An arginine at the start of a helix was the most distinctive residue of this site on a bacterial putative pterin-4-alpha-carbinolamine dehydratase: acidic side chains from both chains of the binder, an antibody Fv, converged on it. All complexes here were modelled and all binding outcomes predicted from them, with nothing measured.

Target: MKLEEQTCSTNIGATPLSGRQVDGLLAQVTGWFLSGREIRREFRLKDFRQAMELVNAVASLADEQGHHPDVHISYNRVTLVLTTHAIEGLSMNDFILAARINLLPNIVMTGKAA

Starting Fv: VH: QVQLQQSGAELVKPGASVKLSCKASGYNFNLGSMYWVKQRPGQGLEWIGEIFPLFDDTNFNEKFKSKATLTVDKSSSTAYMQLSSLTSEDSAVYYCTRDGGAEYWGQGTLVTVSA VL: DIQMTQSPASLSVSVGETVTITCRASENIKNYLAWYQQKQGKSPQLLVYAAKNLLDGVPSRFSGSGSGTQYSLKINSLQSEDFGSYYCQHSHRFADTFGGGTKLEIK

The two are predicted to dock like this:
Amino acid sequence: MKLEEQTCSTNIGATPLSGRQVDGLLAQVTGWFLSGREIRREFRLKDFRQAMELVNAVASLADEQGHHPDVHISYNRVTLVLTTHAIEGLSMNDFILAARINLLPNIVMTGKAA
Amino acid sequence: QVQLQQSGAELVKPGASVKLSCKASGYNFNLGSMYWVKQRPGQGLEWIGEIFPLFDDTNFNEKFKSKATLTVDKSSSTAYMQLSSLTSEDSAVYYCTRDGGAEYWGQGTLVTVSA
Amino acid sequence: DIQMTQSPASLSVSVGETVTITCRASENIKNYLAWYQQKQGKSPQLLVYAAKNLLDGVPSRFSGSGSGTQYSLKINSLQSEDFGSYYCQHSHRFADTFGGGTKLEIK
Repeated sequence: MKLEEQTCSTNIGATPLSGRQVDGLLAQVTGWFLSGREIRREFRLKDFRQAMELVNAVASLADEQGHHPDVHISYNRVTLVLTTHAIEGLSMNDFILAARINLLPNIVMTGKAA
Repeated sequence: QVQLQQSGAELVKPGASVKLSCKASGYNFNLGSMYWVKQRPGQGLEWIGEIFPLFDDTNFNEKFKSKATLTVDKSSSTAYMQLSSLTSEDSAVYYCTRDGGAEYWGQGTLVTVSA
Repeated sequence: DIQMTQSPASLSVSVGETVTITCRASENIKNYLAWYQQKQGKSPQLLVYAAKNLLDGVPSRFSGSGSGTQYSLKINSLQSEDFGSYYCQHSHRFADTFGGGTKLEIK
């Protein structure tokens, strides 16, 4: 079974994932990196329009999944930050959404820049 | 609400095998890693190993790698631990618990190995 | 494997006293440290996760602290229901070893 095929859920437990499990799940989400209690991915797009198109695609996916990243936009750069605030750490939802984001057409055909 | 319901006590003979079960409810079983803990009478807690149902990945404490086999039945949301070649050292309470800061524990299964 | 050294092994204290239990890890475990309470004949119960975060429903007299290789559980103004055994456990990387435990007994 693949991580990107799973659906975000409200039943994530009261505590964050173990460090061991985070390390294993990071291997499943190429381009995302651990920063404290968050995972992040940075994108450099051609221009502001493409940055906003990525953000809007992410927003639609996040609304569908019921789990949302923090989004930072600086002109043609987008940083997506995933964490589960209620447990002050990472949950399976963070990794499911990261895996689904990695499959967005806006990302698959651009290569990587960050 | 999350529950982990373990199988009942086992009285078994040396050299035999036993298969313990842990039925999960209240969460998506495939997304929670399950691990097992041993506690001998009057002793501390020992981590045995884990299984992550999504990938069928297992990891073991080296001490238990040849002793324990971990499996899951995703359709029944049940994790299993088989203990082989039982000796008196395997007499203990065995707990299942969900990964993620182990807030949910099964009630424990007592295994008694007696000639 | 990461070795977890927990101390003391036992304590005999009175209600109302303050208790500190320590765990030392053989390497940096990056705050992936949990504390459990276990009553006689019961499953362990989580008190603290990620070194410092109290699980909802745990009394505020419990607190976790530390970083790197050294961690502590503090119980202020001990209550009669706090007697039992306490364990630390890391979850930084495989295998998720426990400390040896601390038995907290009434004086």

Numbering runs sequentially along each chain, without an antibody scheme. That arginine, target Arg20, formed salt bridges with heavy-chain Glu50 and Asp99 and light-chain Asp96. The target loop preceding it lay against heavy-chain CDR3 and light-chain Tyr32 and Tyr49, while heavy-chain Leu31, Phe52 and Leu54 covered a largely nonpolar patch. Each step was compared with the parent, the best design up to then.

## Step 1: heavy-chain L54K, light-chain L55F

These swaps gave a binder predicted to be far looser than the parent. Heavy-chain Leu54 had rested against target Met1, Leu3 and Gln6, plausibly a poor setting for a charge, while light-chain Leu55 only grazed target Ala14 and Thr15. No reliable pose emerged to show which swap mattered.

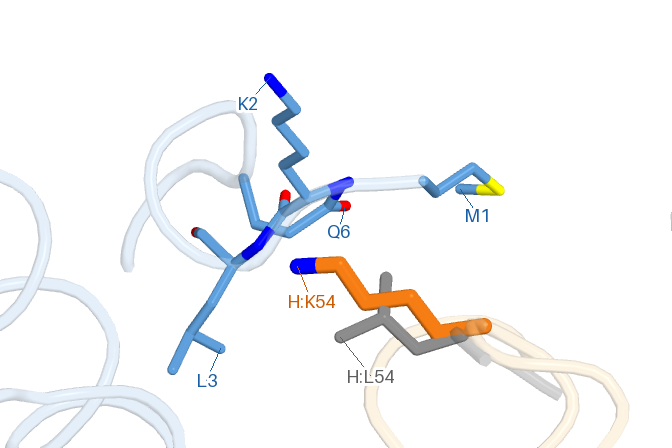
Heavy-chain L54K overlaid on the parent's pose, old side chain gray and new orange, with target Met1, Leu3 and Gln6 in blue. These views use one predicted model apiece and draw its polar contacts as dashes; the description keeps to bonds found in a majority of the models.

## Step 2: heavy-chain L54Q and E103M

The computed binding call was a large loss, with no dependable pose. Glutamine made position 54 polar, and methionine replaced a glutamate that had hydrogen-bonded to the backbone of target Ala14. Either could have loosened an anchor.

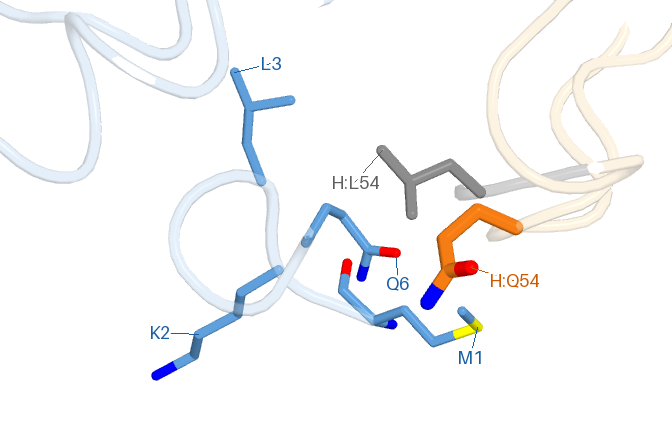
Heavy-chain L54Q on the parent's pose, near target Met1, Leu3 and Gln6.

## Step 3: light-chain Y49I and R93L

Versus the parent, this variant was predicted to be much weaker and could not be placed confidently. Light-chain Tyr49 had lain against target Thr15 and Pro16, whereas Arg93 merely brushed target Arg20. Aromatic rings stack well on proline, a fit isoleucine probably could not reproduce.

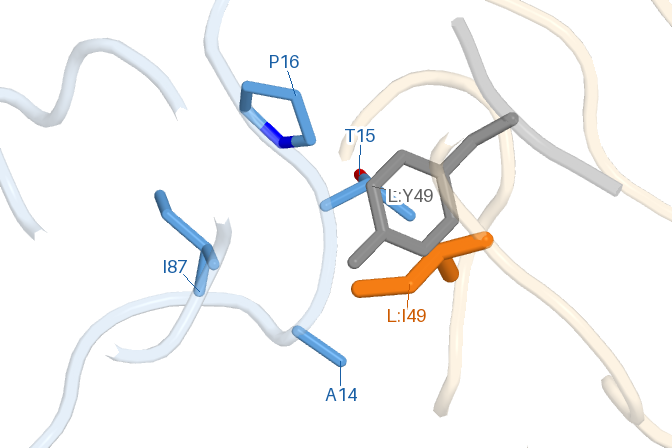
Light-chain Y49I beside target Ala14, Thr15, Pro16 and Ile87.

## Step 4: heavy-chain G100N and G101K

With these swaps, predicted affinity worsened sharply. Both glycines had skimmed the target loop around Thr15 and Pro16. Larger residues may have crowded that approach or strained the CDR backbone, though the new pose was too uncertain to tell.

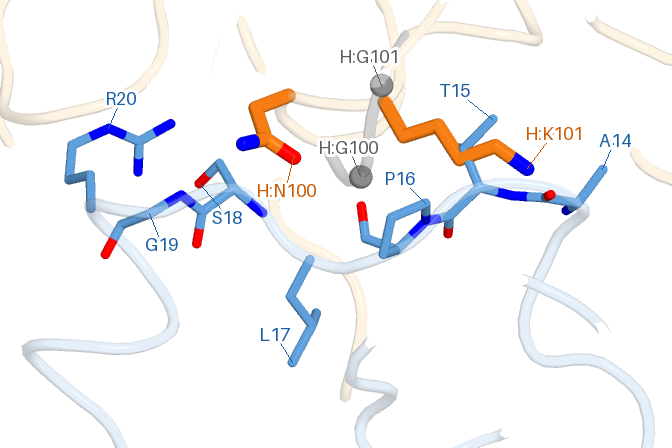
Heavy-chain G100N and G101K on the parent's pose, along target Ala14 to Arg20.

## Step 5: heavy-chain E50V, light-chain L55N

Computationally, this variant bound very unfavorably compared with the parent and found no convincing pose. Valine cannot make the salt bridge that heavy-chain Glu50 had formed with target Arg20. That was a plausible cost, although the marginal light-chain Leu55 changed too.

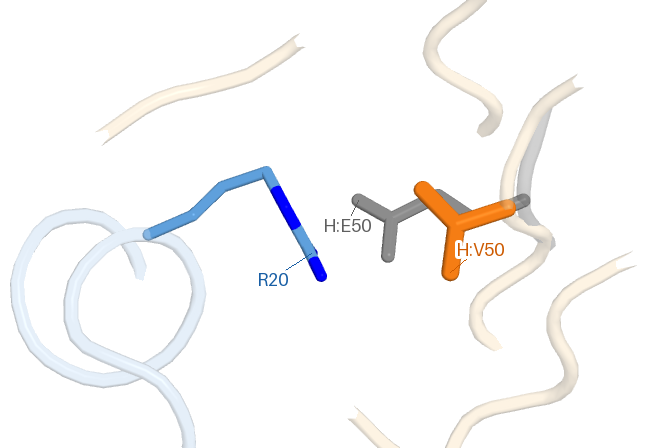
Heavy-chain E50V on the parent's pose, facing target Arg20.

## Step 6: light-chain Y32I and D96E

This pair yielded a far looser binder in the model, without a trustworthy pose. Light-chain Tyr32 had covered target Ser18 and Gly19, and Asp96 had paired with target Arg20. Isoleucine lacks the flat ring, while glutamate, though still acidic, may have been too long.

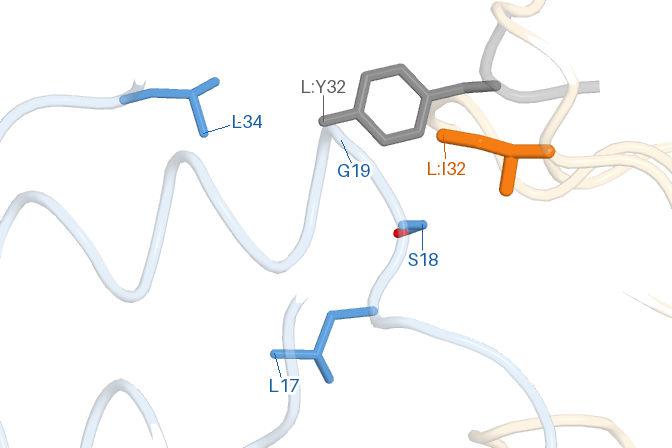
Light-chain Y32I near target Leu17, Ser18 and Gly19.

## Step 7: light-chain Y32T and D96Q

The predicted result was a large loss, and the pose was unresolved. Threonine offered less surface to target Ser18 and Gly19, and glutamine offered no charge to target Arg20. Because both positions again changed together, their contributions stayed entangled.

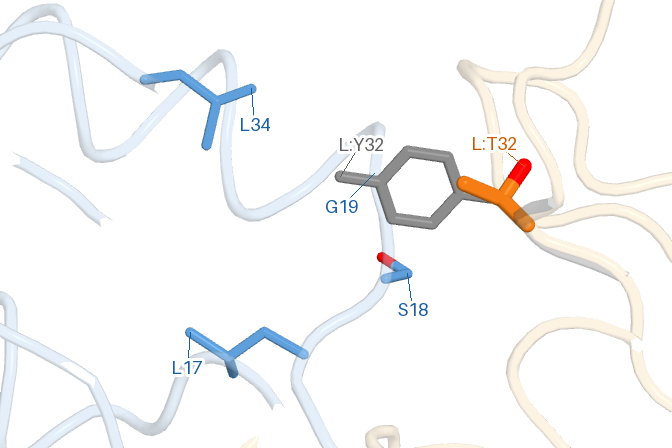
Light-chain Y32T on the parent's pose, near target Ser18 and Gly19.

## Step 8: light-chain H92Y and R93K

Against the parent, this variant was predicted to bind far more strongly, and both swaps were carried forward. Local contacts did not explain it: light-chain Tyr92 lost the histidine's backbone hydrogen bond to target Arg20, and Lys93 remained as peripheral as the arginine.

Elsewhere, heavy-chain Asp99 gained a hydrogen bond to the backbone of target Ser18, and the backbone of heavy-chain Ala102 gained one to target Thr15. The pair may therefore have helped seat heavy-chain CDR3 against the target loop.

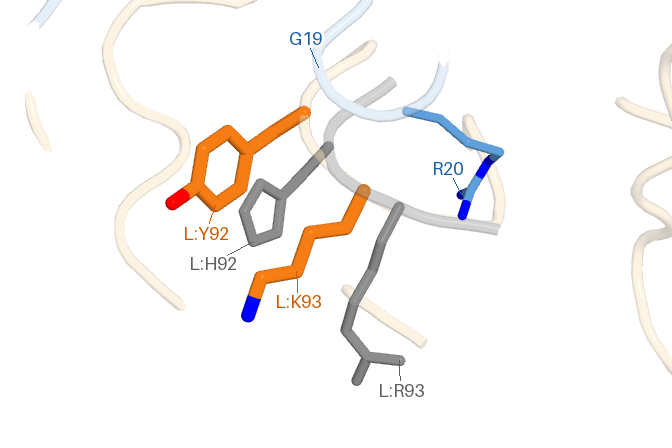
Light-chain H92Y and R93K beside target Gly19 and Arg20.

## Step 9: heavy-chain F52L, light-chain Y32F

Predicted affinity fell steeply from that of the new parent, leaving no reliable pose. Heavy-chain Phe52 had leaned on target Met92, and light-chain Tyr32 had by now reached target Arg37 as well. Though conservative, the swaps removed a ring suited to methionine and a hydroxyl suited to polar neighbors, and either might have mattered.

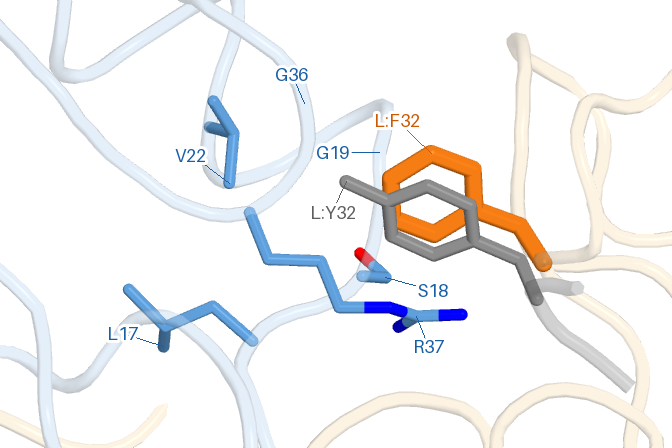
Light-chain Y32F among target Ser18, Gly19 and Arg37.

## Step 10: heavy-chain G26T and L54T

In the computation, this variant bound far less favorably than the parent, with its placement uncertain. The backbone of heavy-chain Gly26 had hydrogen-bonded to target Asn11, a geometry threonine might disturb. At position 54, another polar replacement presumably matched target Met1 and Leu3 poorly.

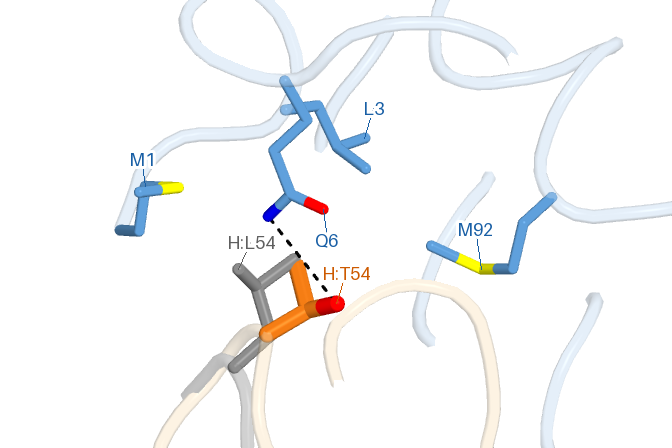
Heavy-chain L54T near target Met1, Leu3, Gln6 and Met92.

## Step 11: light-chain N53K and S91N

These swaps produced a binder predicted to be tighter than the parent, and both were kept. Light-chain Asn53 had hydrogen-bonded to target Glu88; the longer, positive lysine lay against it and formed a salt bridge. Light-chain Asn91 preserved serine's contact with target Ser18 and its backbone bond to target Gly19.

Heavy-chain Trp47 also met target Arg20, and light-chain Tyr49 and Tyr92 gained hydrogen bonds to the target backbone at Ala14 and Gly19, respectively. The charge pair is an appealing explanation, but neither swap was tested alone.

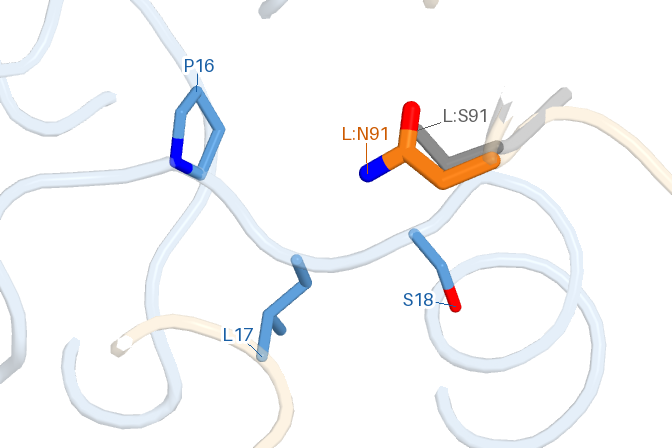
Light-chain S91N beside target Pro16, Leu17 and Ser18.

## Step 12: heavy-chain N30I and G101A

The modelled binding call was a loss. Heavy-chain Ile30 still touched target Met1, and Ala101 kept its backbone bond to target Thr15 while adding packing there. However, heavy-chain Trp47 and Asn59 left target Arg20, and light-chain Tyr92 lost its bond to target Gly19. Those distant losses apparently outweighed the local addition.

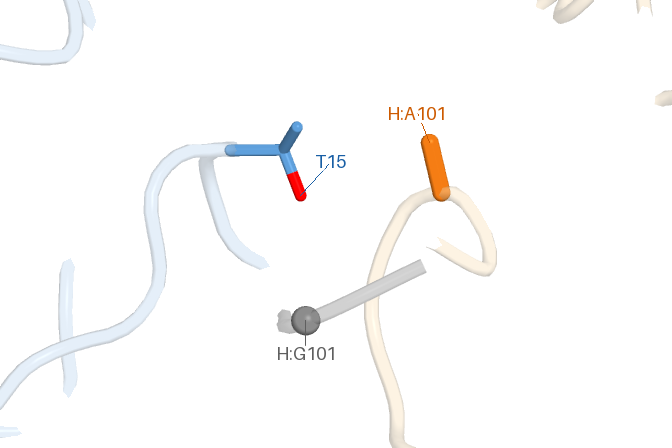
Heavy-chain G101A at target Thr15, with the parent laid onto the new pose.

## Step 13: heavy-chain S33A and G101A

Relative to the parent, this variant was expected to be weaker. Alanine at 33 gave up serine's hydrogen bond to target Gln21, and heavy-chain Ala101 again pressed on target Thr15. The same distant contacts vanished as in step 12, suggesting, without proving, that the shared methyl group shifted the binder.

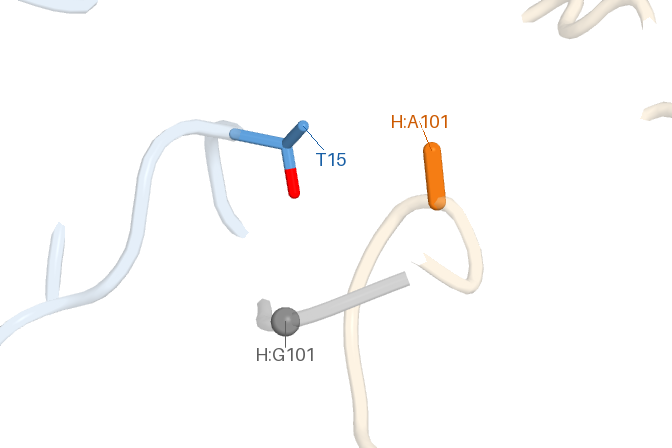
Heavy-chain G101A beside target Thr15, with the parent superposed on the new pose.

## Step 14: heavy-chain G101S, light-chain D96H

Computed affinity worsened greatly, and no credible pose remained. Serine added bulk where the glycine had bonded to target Thr15, while histidine removed a negative partner of target Arg20. Both were plausible liabilities.

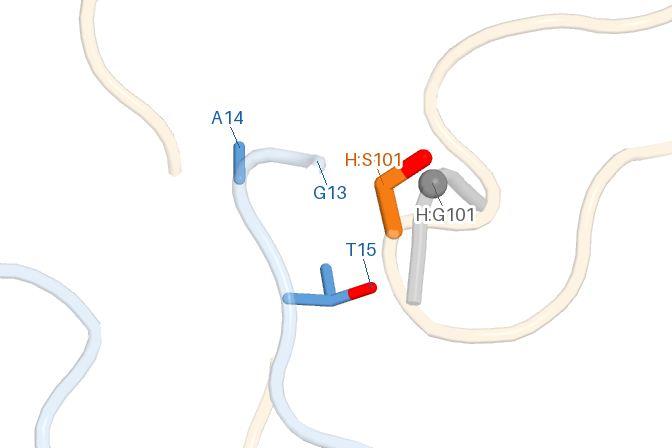
Heavy-chain G101S on the parent's pose, near target Gly13, Ala14 and Thr15.

## Step 15: light-chain Y32N and Y92F

As modelled, binding compared very poorly with the parent's, and the pose was unsettled. Asparagine probably could not span target Ser18, Gly19 and Arg37 as tyrosine had. Light-chain Tyr92 had bonded to target Gly19 and Arg20 through its backbone, so those contacts revealed no role for its hydroxyl.

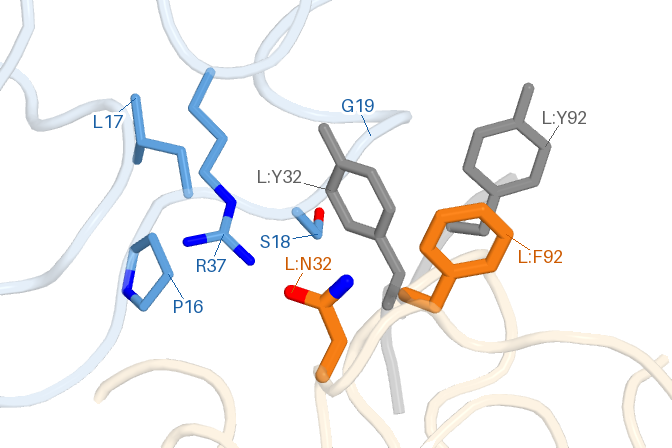
Light-chain Y32N and Y92F near target Ser18, Gly19 and Arg37.

## Step 16: heavy-chain F55Y and G100R

This combination made a far looser predicted binder with no firm pose. Heavy-chain Phe55, which had rested on target Gln28, gained only a hydroxyl. Heavy-chain Gly100 had lightly traced target Ile12 through Pro16, where arginine may have lacked room.

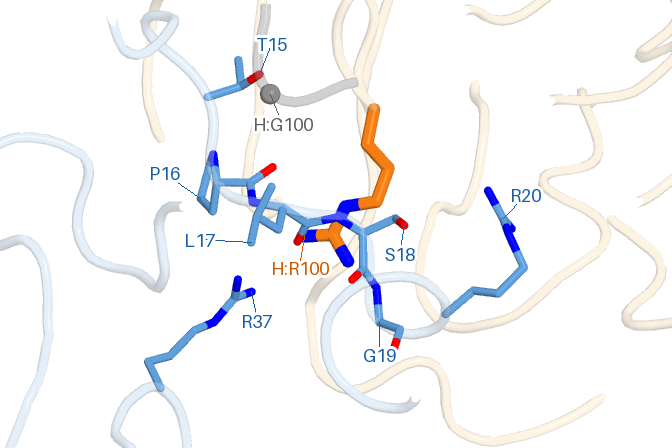
Heavy-chain G100R on the parent's pose, with target Thr15 to Arg20 and Arg37.

## Step 17: heavy-chain L31K and F55W

The prediction here was a large loss of binding, without a usable pose. Heavy-chain Leu31 had nestled against target Gln6, Met92 and Ile96, where burying lysine's charge would likely be costly. Tryptophan may also have been too bulky beside target Gln28.

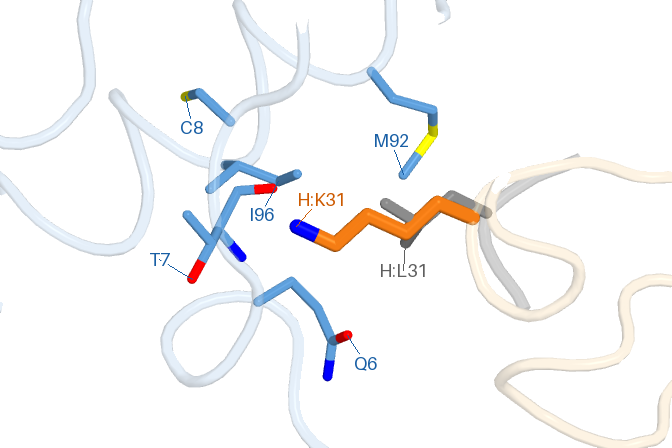
Heavy-chain L31K on the parent's pose, near target Gln6, Met92 and Ile96.

## Step 18: heavy-chain R98T and G101N

Versus the parent, this variant was computed to be much weaker. Heavy-chain Thr98 lost the arginine's faint touch on target Asn11 to Gly13. Heavy-chain Asn101, in place of glycine's backbone bond, packed against target Thr15 and hydrogen-bonded to it and to the target Pro16 backbone.

Light-chain Phe94 gained packing on target Arg20, but heavy-chain Trp47 and Asn59 lost theirs, and light-chain Tyr49 lost its bond to target Ala14. Richer local contacts again seemed to come at the expense of the wider fit.

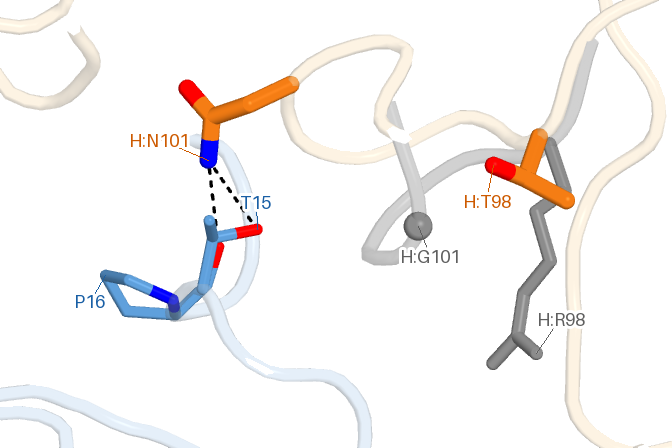
Heavy-chain G101N and R98T with target Thr15 and Pro16, the parent laid onto the new pose.

## What the target favored

The best design came from step 11. It carried light-chain N53K, S91N, H92Y and R93K and was predicted to bind far better than the start.

Final Fv: VH: QVQLQQSGAELVKPGASVKLSCKASGYNFNLGSMYWVKQRPGQGLEWIGEIFPLFDDTNFNEKFKSKATLTVDKSSSTAYMQLSSLTSEDSAVYYCTRDGGAEYWGQGTLVTVSA VL: DIQMTQSPASLSVSVGETVTITCRASENIKNYLAWYQQKQGKSPQLLVYAAKKLLDGVPSRFSGSGSGTQYSLKINSLQSEDFGSYYCQHNYKFADTFGGGTKLEIK

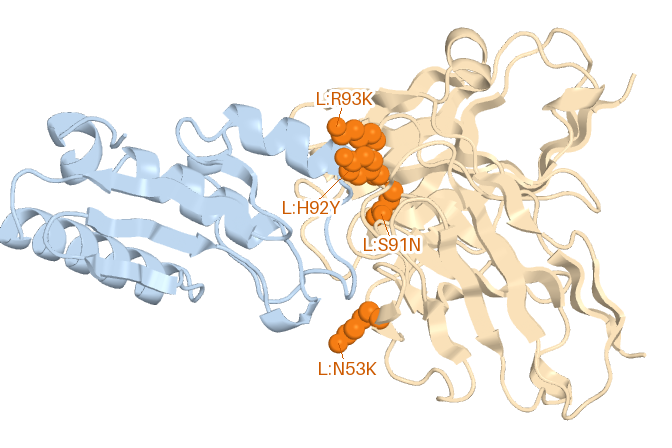
The final complex, target pale blue and binder pale orange, with side chains changed from the start as orange spheres.

Since swaps came in pairs, preferences at single positions remain inferences. The predictions favored holding target Arg20 between the acids of heavy-chain Glu50 and light-chain Asp96, supported by heavy-chain Trp47 and Asn59. They favored hydrophobic heavy-chain Leu31, Phe52 and Leu54 over the nonpolar patch, light-chain Tyr32 and Tyr49 along the target loop, and hydrogen bonds to that loop from heavy-chain CDR3. They also favored positive light-chain Lys53 opposite target Glu88, together with light-chain Asn91, and the light-chain Tyr92 and Lys93 pair.

The predictions disfavored designs that put polar residues on the nonpolar patch, altered the acids around target Arg20, replaced the interface aromatics, or enlarged heavy-chain Gly100 or Gly101, even when a larger side chain added contacts of its own.